Substitutions in a minibinder against a DUF4142 domain-containing protein

The target was a DUF4142 domain-containing protein from Pseudomonadota.

Target sequence: MLNEGPQTPKPEEFAASMAESDGYELAAAQTGLAQSRHPQVRAFAQRMLTEHENSARTLRDAAKAAGLKPPNAHVGGDQSRFLASLQSLRGAEFDNEYGRQQMLALTSALTMARGYAAKGSDENLRRFAASSARIIDGHLQMARQLQQSLK

Starting binder: ESLFELEIRQALKIIKMAINDLTNLIKDFIKEFLKNGGKTSKKDFDEFVKQVKDFLELIKDMINFIKDEIKRQ

Here is the predicted structure of the unmutated complex.
């Protein structure tokens, strides 16, 4: 087994990964607004929908400034499995699974954004990553609070 | 690969990335500290400590995620 540590992605790889993160979060939030009756879950999903729409737009601008083809938000392969599992649920089971998935997804996105902000090679994407990290950190705090309220 | 295995693998990957980034953060701080003659400003040190705490919190979140997921089996 090759035992390699994480490496800073290339600019295009970082942009693609963040576009997948936005795509997943948009789809998950739409599912929450369609399927959840829990007021706090719906409020969280609405916030995530709005802010990840903004993130997707800002990412496209940063990628364009970096000389890259601007990526479209989309759901990646692994994320499609998480999304399918979520979409199969209703009621409290949906609410609990949505909160649980948010912990994993937001922590992953935060780690990527912080890493690129620190070590990325493209200045435009590094500025996007730093700004996104602050926003995602706020989302993660809200996700922690949501999880506690669902218990 | 089951969904359970995928979730555990992703959480472990995040922990690995966070540990690696934390290690590099510490190395970079020490390198700059020594380059500056063993000195750092209060502002720079406070920011370093905050960043260390942030990475540790991410690691704790993912450890808790793994614990909770194992318990759900």
């Amino acid at each position: 087994m090759l035992n390699e540590g994480p490496q800073t992605p290339k600019p295009e790889e970082f942009a693609a990964s963040m576009a997948e993160s936005d795509g997943y979060e948009l789809a998950a939030a739409q599912t929450g607004l369609a399927q959840s009756r829990h007021p706090q879950v719906r409020a969280f999903a609405q916030r995530m929908l709005t802010e990840h729409e903004n993130s997707a737009r800002t990412l496209r601008d940063a990628a364009k400034a970096a000389g890259l083809k601007p990526p479209n938000a989309h759901v990646g392969g692994d994320q499609s499995r998480f999304l399918a599992s979520l979409q199969s649920l209703r009621g409290a089971e949906f609410d609990n699974e949505y909160g649980r998935q948010q912990m994993l997804a937001l922590t992953s996105a935060l780690t990527m954004a912080r890493g690129y902000a620190a070590k990325g090679s493209d200045e435009n994407l590094r500025r996007f990553a730093a700004s996104s990290a602050r926003i995602i950190d706020g989302h993660l705090q809200m996700a922690r609070q949501l999880q506690q309220s669902l218990k | 690969e089951s969904l359970f295995e995928l979730e555990i693998r992703q959480a472990l990957k995040i922990i690995k990335m966070a540990i690696n980034d934390l290690t590099n953060l510490i190395k970079d701080f020490i390198k700059e500290f020594l380059k500056n003659g063993g000195k750092t400003s209060k502002k720079d040190f406070d920011e370093f400590v905050k960043q260390v705490k942030d990475f540790l919190e991410l690691i704790k979140d993912m450890i808790n995620f793994i614990k909770d997921e194992i318990k759900r089996q």

All structures and binding effects described here were computed, and it would take experiments to confirm them.

The first mutant, E1D, ranked about level with the starting design. Glu1, in the loop at the binder's N-terminus, hydrogen-bonded through its backbone to target Arg81, and Asp1 did the same. A backbone contact probably cared little about side-chain length. The starting design was retained.

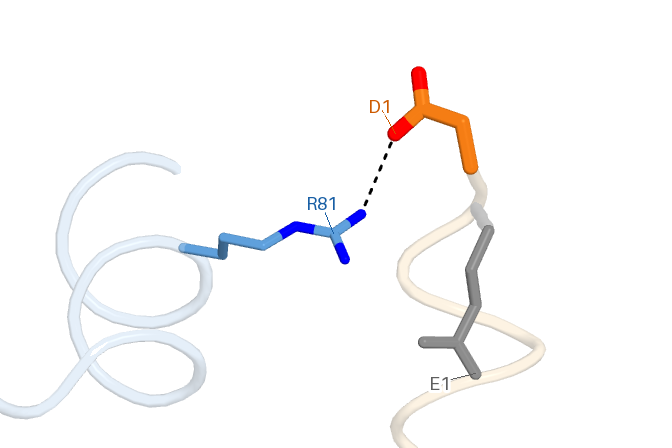
E1D beside target Arg81, with the old side chain in gray, the new one in orange and the target in blue. Throughout, dashed lines are the polar contacts of just the one model drawn; the text follows the consensus of the predictions, so the two can differ.

D28Q, in the binder's first helix, was computed to be neutral and was not kept. Asp28 had formed a salt bridge with target Lys119, whereas the uncharged glutamine found no lasting partner. That ion pair apparently contributed little, as is common when water competes for the charges.

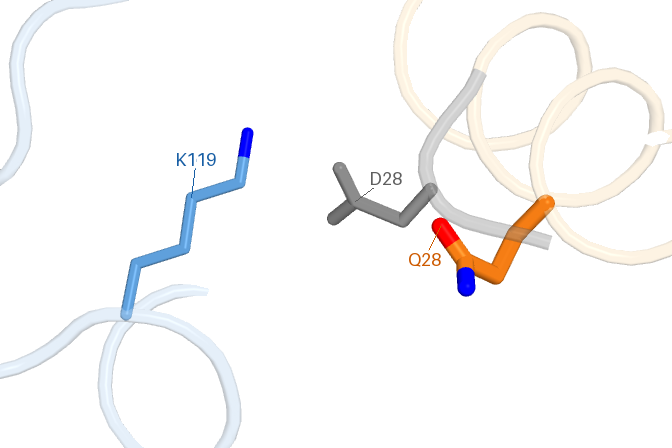
D28Q shown with target Lys119.

With A11R, also in the first helix, the design ranked far worse. Ala11 had only grazed target Leu104. Arginine lay against that leucine but brought its positive charge near target Arg100. Among other shifts, binder Ile14 lost its packing with target Thr107, although binder Glu1 gained a salt bridge to target Arg81. Charge repulsion and added bulk were both plausible causes, and this mutant could not separate them. Alanine stayed.

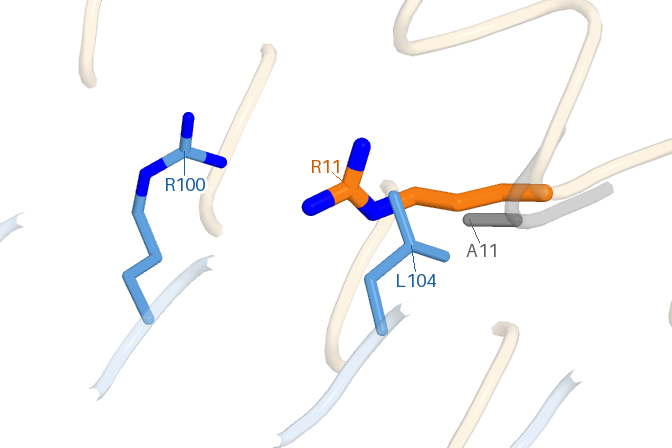
A11R shown with target Arg100 and Leu104.

D21N, further along that helix, ranked better than the start. Asp21 had made only marginal contact with target Thr111 and Gly115, while asparagine hydrogen-bonded to the backbone of Thr111. An amide can donate a hydrogen bond to a backbone carbonyl, which a charged carboxylate cannot, and it is also easier to strip of water. Either property may have helped. Binder Ile14 and Met17 also picked up packing with target Leu104 and Met112, respectively, though some packing elsewhere was lost. This mutant became the best design so far.

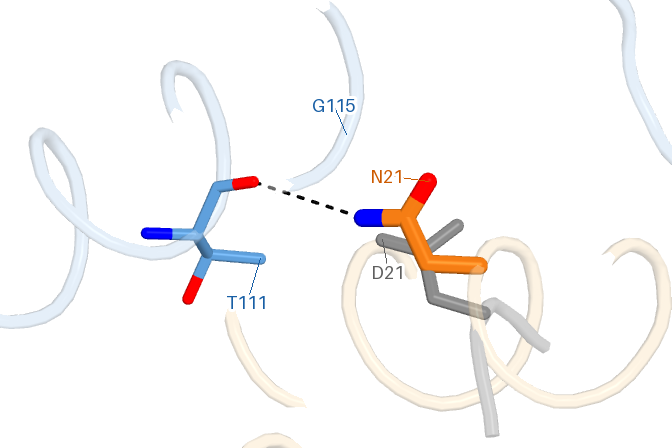
D21N shown with target Thr111 and Gly115.

On that background, K27I in the first helix left the ranking essentially unchanged. Lys27 had brushed target Asn3, and isoleucine brushed target Gly5 instead, while binder Asn24 settled against target Pro6. The new hydrophobic side chain seemed to find little to bury itself against near the target's N-terminus, and it was dropped.

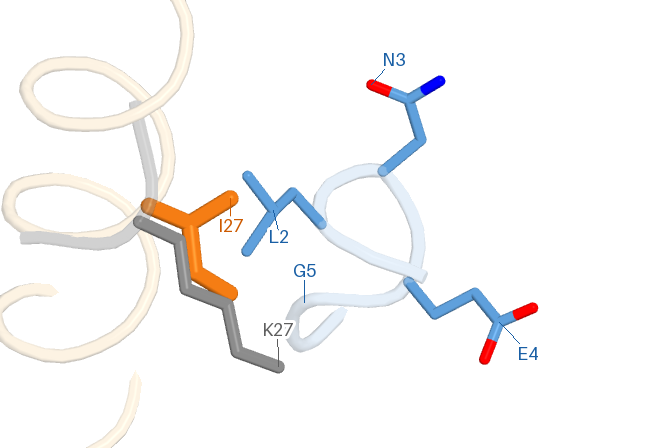
K27I shown with target Leu2, Asn3, Glu4 and Gly5.

The predicted effect of E57D, in the second helix, was negligible. Glu57 had reached target Arg144 to form a salt bridge, which the shorter aspartate did not maintain. The bridge between binder Asp54 and target Arg114 disappeared too, suggesting that neither was essential. Glu57 was retained.

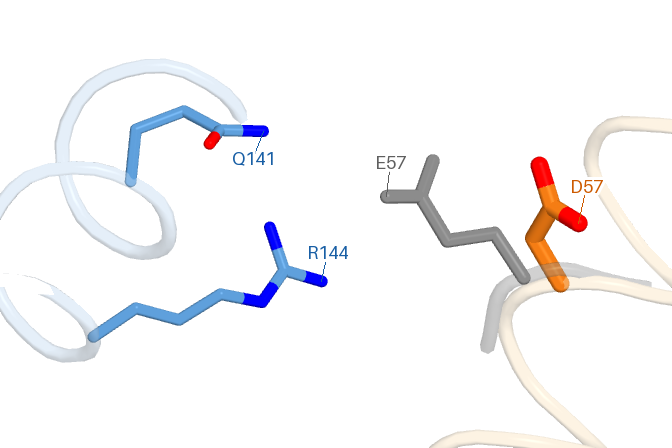
E57D shown with target Gln141 and Arg144.

I14M, midway along the first helix, was neither superior nor inferior by the score. Ile14 had rested against target Leu104, Thr107 and Ser108, and methionine kept the threonine and serine contacts while giving up the leucine. The site appeared to accept either hydrophobic shape, and isoleucine remained.

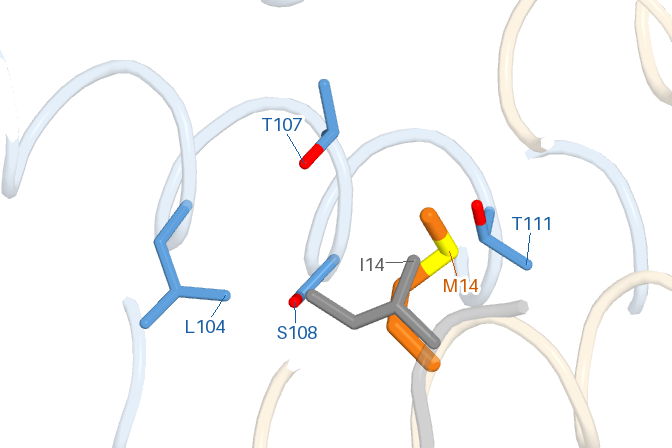
I14M shown with target Leu104, Thr107, Ser108 and Thr111.

D61E, in the second helix, was computed to be favorable. Asp61 already formed a salt bridge with target Arg144. Glutamate preserved it and also packed against target Met103, plausibly because the extra methylene supplied reach and nonpolar surface. Binder Phe55 and Phe65 gained contact with target Thr111 and Met103, respectively.

Some polar contacts were lost in exchange: the salt bridge from binder Glu7 to target Arg100, the hydrogen bond from binder Gln10 to target Asp78, and the one from binder Asn21 to the target backbone. Better packing may have outweighed them. The mutant carrying D21N and D61E became the best design so far.

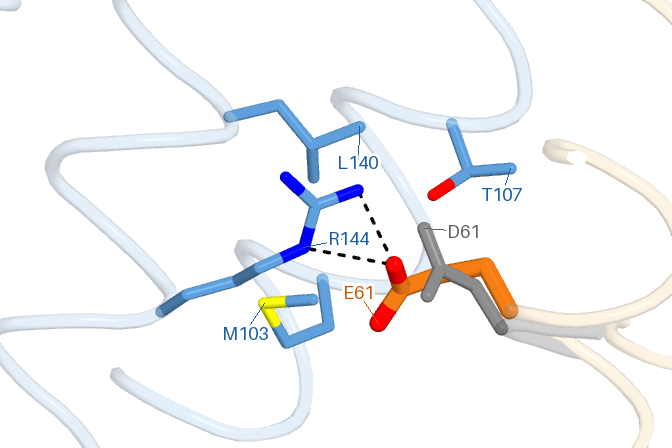
D61E shown with target Met103, Thr107, Leu140 and Arg144.

R9K, in the first helix, ranked alongside that double mutant and was not adopted. Arg9 had paired with target Asp78 while sitting near the positive charge of target Arg81. Lysine held no consistent contact with either, so the lost attraction and the relieved repulsion may have offset each other.

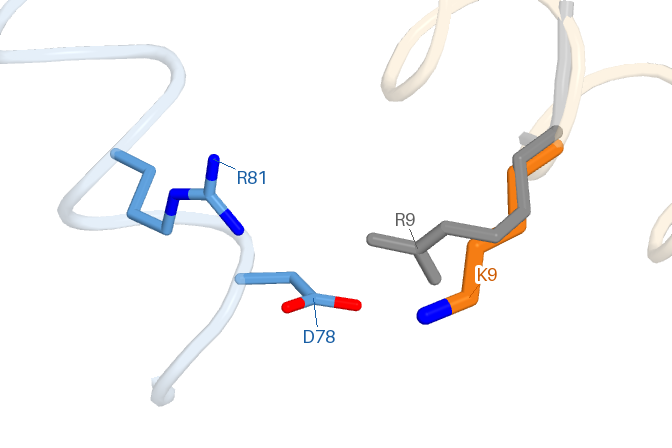
R9K shown with target Asp78 and Arg81.

For E7Y, early in the first helix, the predicted effect was neutral. Glu7 had lain against target Phe82 and Leu104, close to the like charge of target Glu97. Tyrosine kept that packing and added both packing and hydrogen bonds with target Glu97 and Gln101. The local contacts looked richer, but binder Phe55 and Phe65 lost the packing they had gained with D61E, which might have cancelled the benefit. Tyrosine was not carried forward.

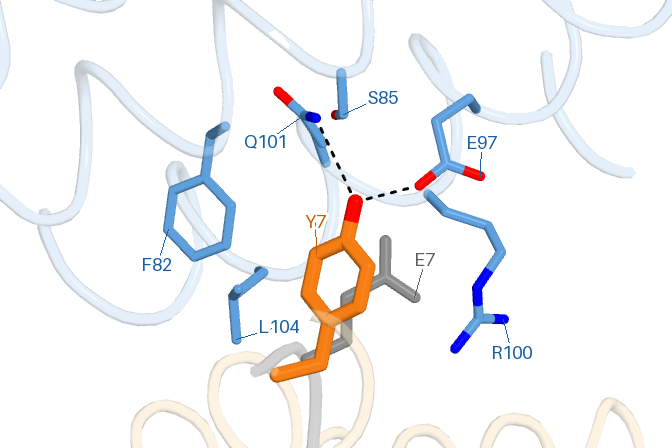
E7Y shown with target Phe82, Ser85, Glu97, Arg100, Gln101 and Leu104.

E69L, near the end of the second helix, made no clear difference to the ranking. Glu69 had formed a salt bridge with target Arg100, whereas leucine only skimmed that residue. This bridge also looked dispensable, but with nothing gained, glutamate stayed.

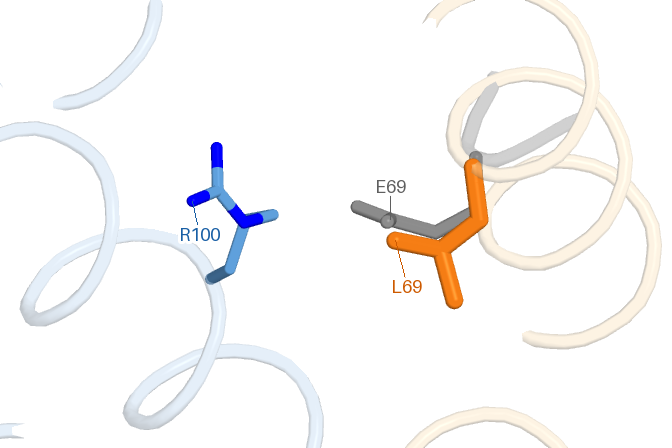
E69L shown with target Arg100.

E1D, now made in the double mutant, was computed to be neutral again. Here the terminal Glu1 formed a salt bridge with target Arg81, and aspartate preserved it. Binder Arg9 lost its bridge to target Asp78 without an evident penalty. The best design so far was unchanged.

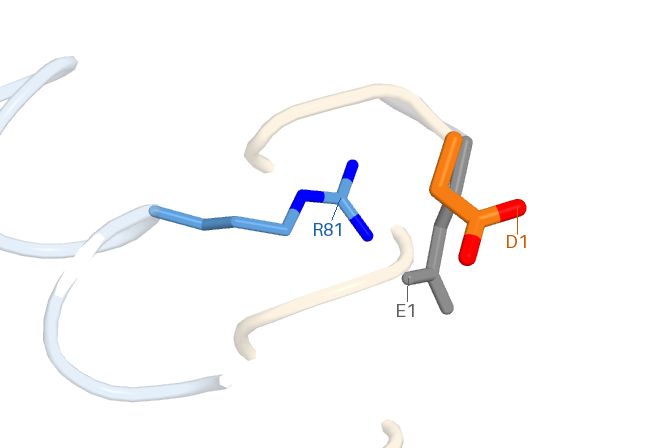
E1D shown with target Arg81.

L58V, in the second helix, came out about even by the score. Leu58 had covered target Thr107, Leu110 and Thr111, while the smaller valine reached only Thr107. Binder Met62 also came away from target Leu104. The contacts did not explain why this loss of packing was tolerated. Leucine was kept.

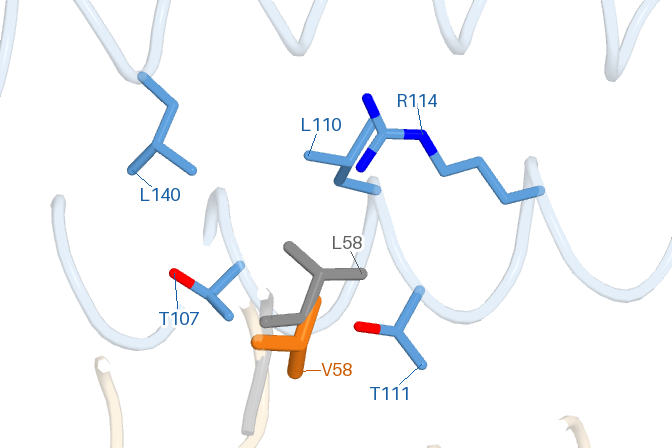
L58V shown with target Thr107, Leu110, Thr111, Arg114 and Leu140.

Q10E, in the first helix, ranked neither better nor worse and was set aside. Both side chains nestled against target Phe82 and Leu104, consistent with their similar shapes. Glutamate placed a negative charge near target Asp78, but binder Lys13 formed a new salt bridge with that aspartate, possibly compensating.

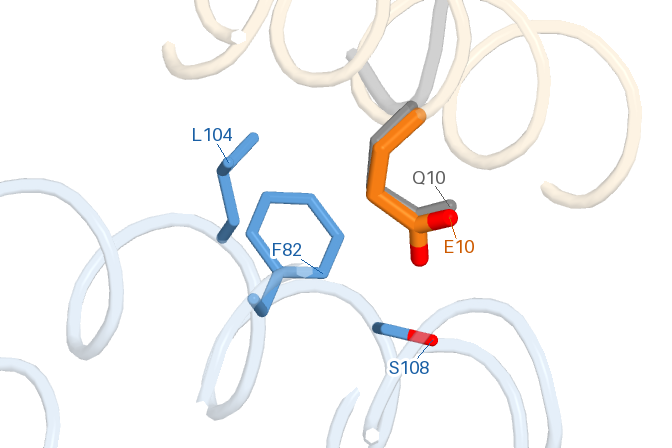
Q10E shown with target Phe82, Leu104 and Ser108.

At the neighboring position, R9N had no appreciable predicted effect. Asparagine engaged neither target Asp78 nor Arg81, the residues beside Arg9, and binder Leu3 lost contact with target Phe82. Together with R9K, this suggested that neither arginine's reach nor its charge offered much net benefit here. The substitution was not kept.

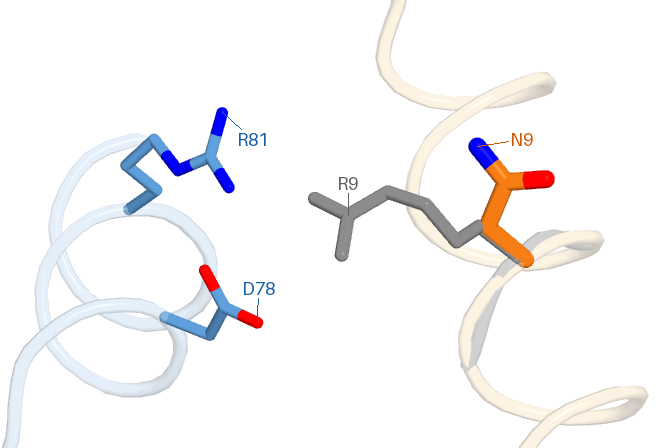
R9N shown with target Asp78 and Arg81.

D54E, in the second helix, ranked about the same as the best design so far. In this background Asp54 leaned on target Arg114 without a salt bridge, and glutamate kept the contact while adding one. The extra ion pair seemed to be worth little, and aspartate remained.

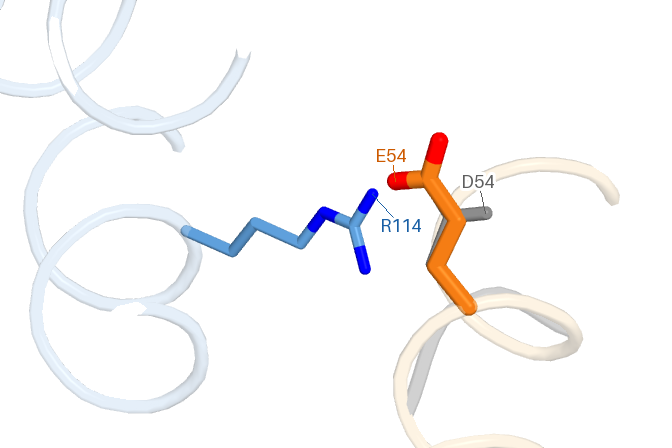
D54E shown with target Arg114.

The best design overall carried D21N and D61E. It ranked far better than the start, and its interface was predicted with confidence.

Final binder: ESLFELEIRQALKIIKMAINNLTNLIKDFIKEFLKNGGKTSKKDFDEFVKQVKDFLELIKEMINFIKDEIKRQ

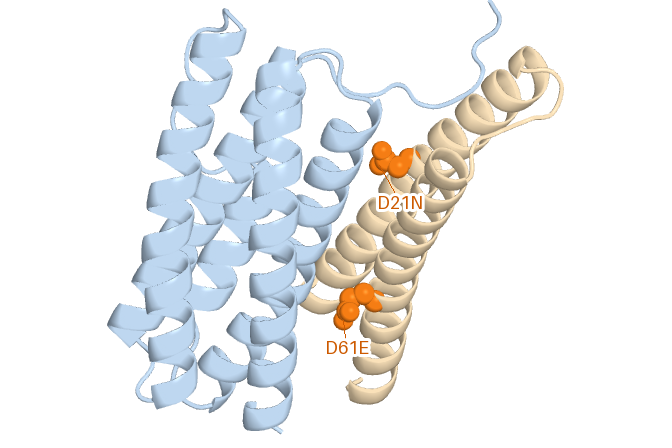
The final complex, with the target in pale blue, the binder in pale orange and the D21N and D61E side chains as orange spheres.

Taken together, the predictions favored a binder that laid two helices over target Phe82 and the helical stretch from Met103 to Met112. Binder Leu3, Leu6, Ile14, Met17, Phe55, Leu58, Met62 and Phe65 supplied the hydrophobic packing, helped by Glu7 and Gln10. Most of those hydrophobic residues were never varied, so their importance was inferred from the modelled contacts, and methionine at 14 and valine at 58 were tolerated. The clearest preferences were for a neutral amide over an acid at binder position 21, facing target Thr111, and for an acid at 61 long enough to touch target Met103 while pairing with Arg144.

The substitution to avoid was arginine at binder position 11, beside target Arg100 and Leu104, where small, uncharged alanine was strongly favored. Salt bridges from binder positions 9, 28, 54, 57 and 69 came or went with little change in predicted binding, so the predictions gave little reason to pursue extra ion pairs for their own sake.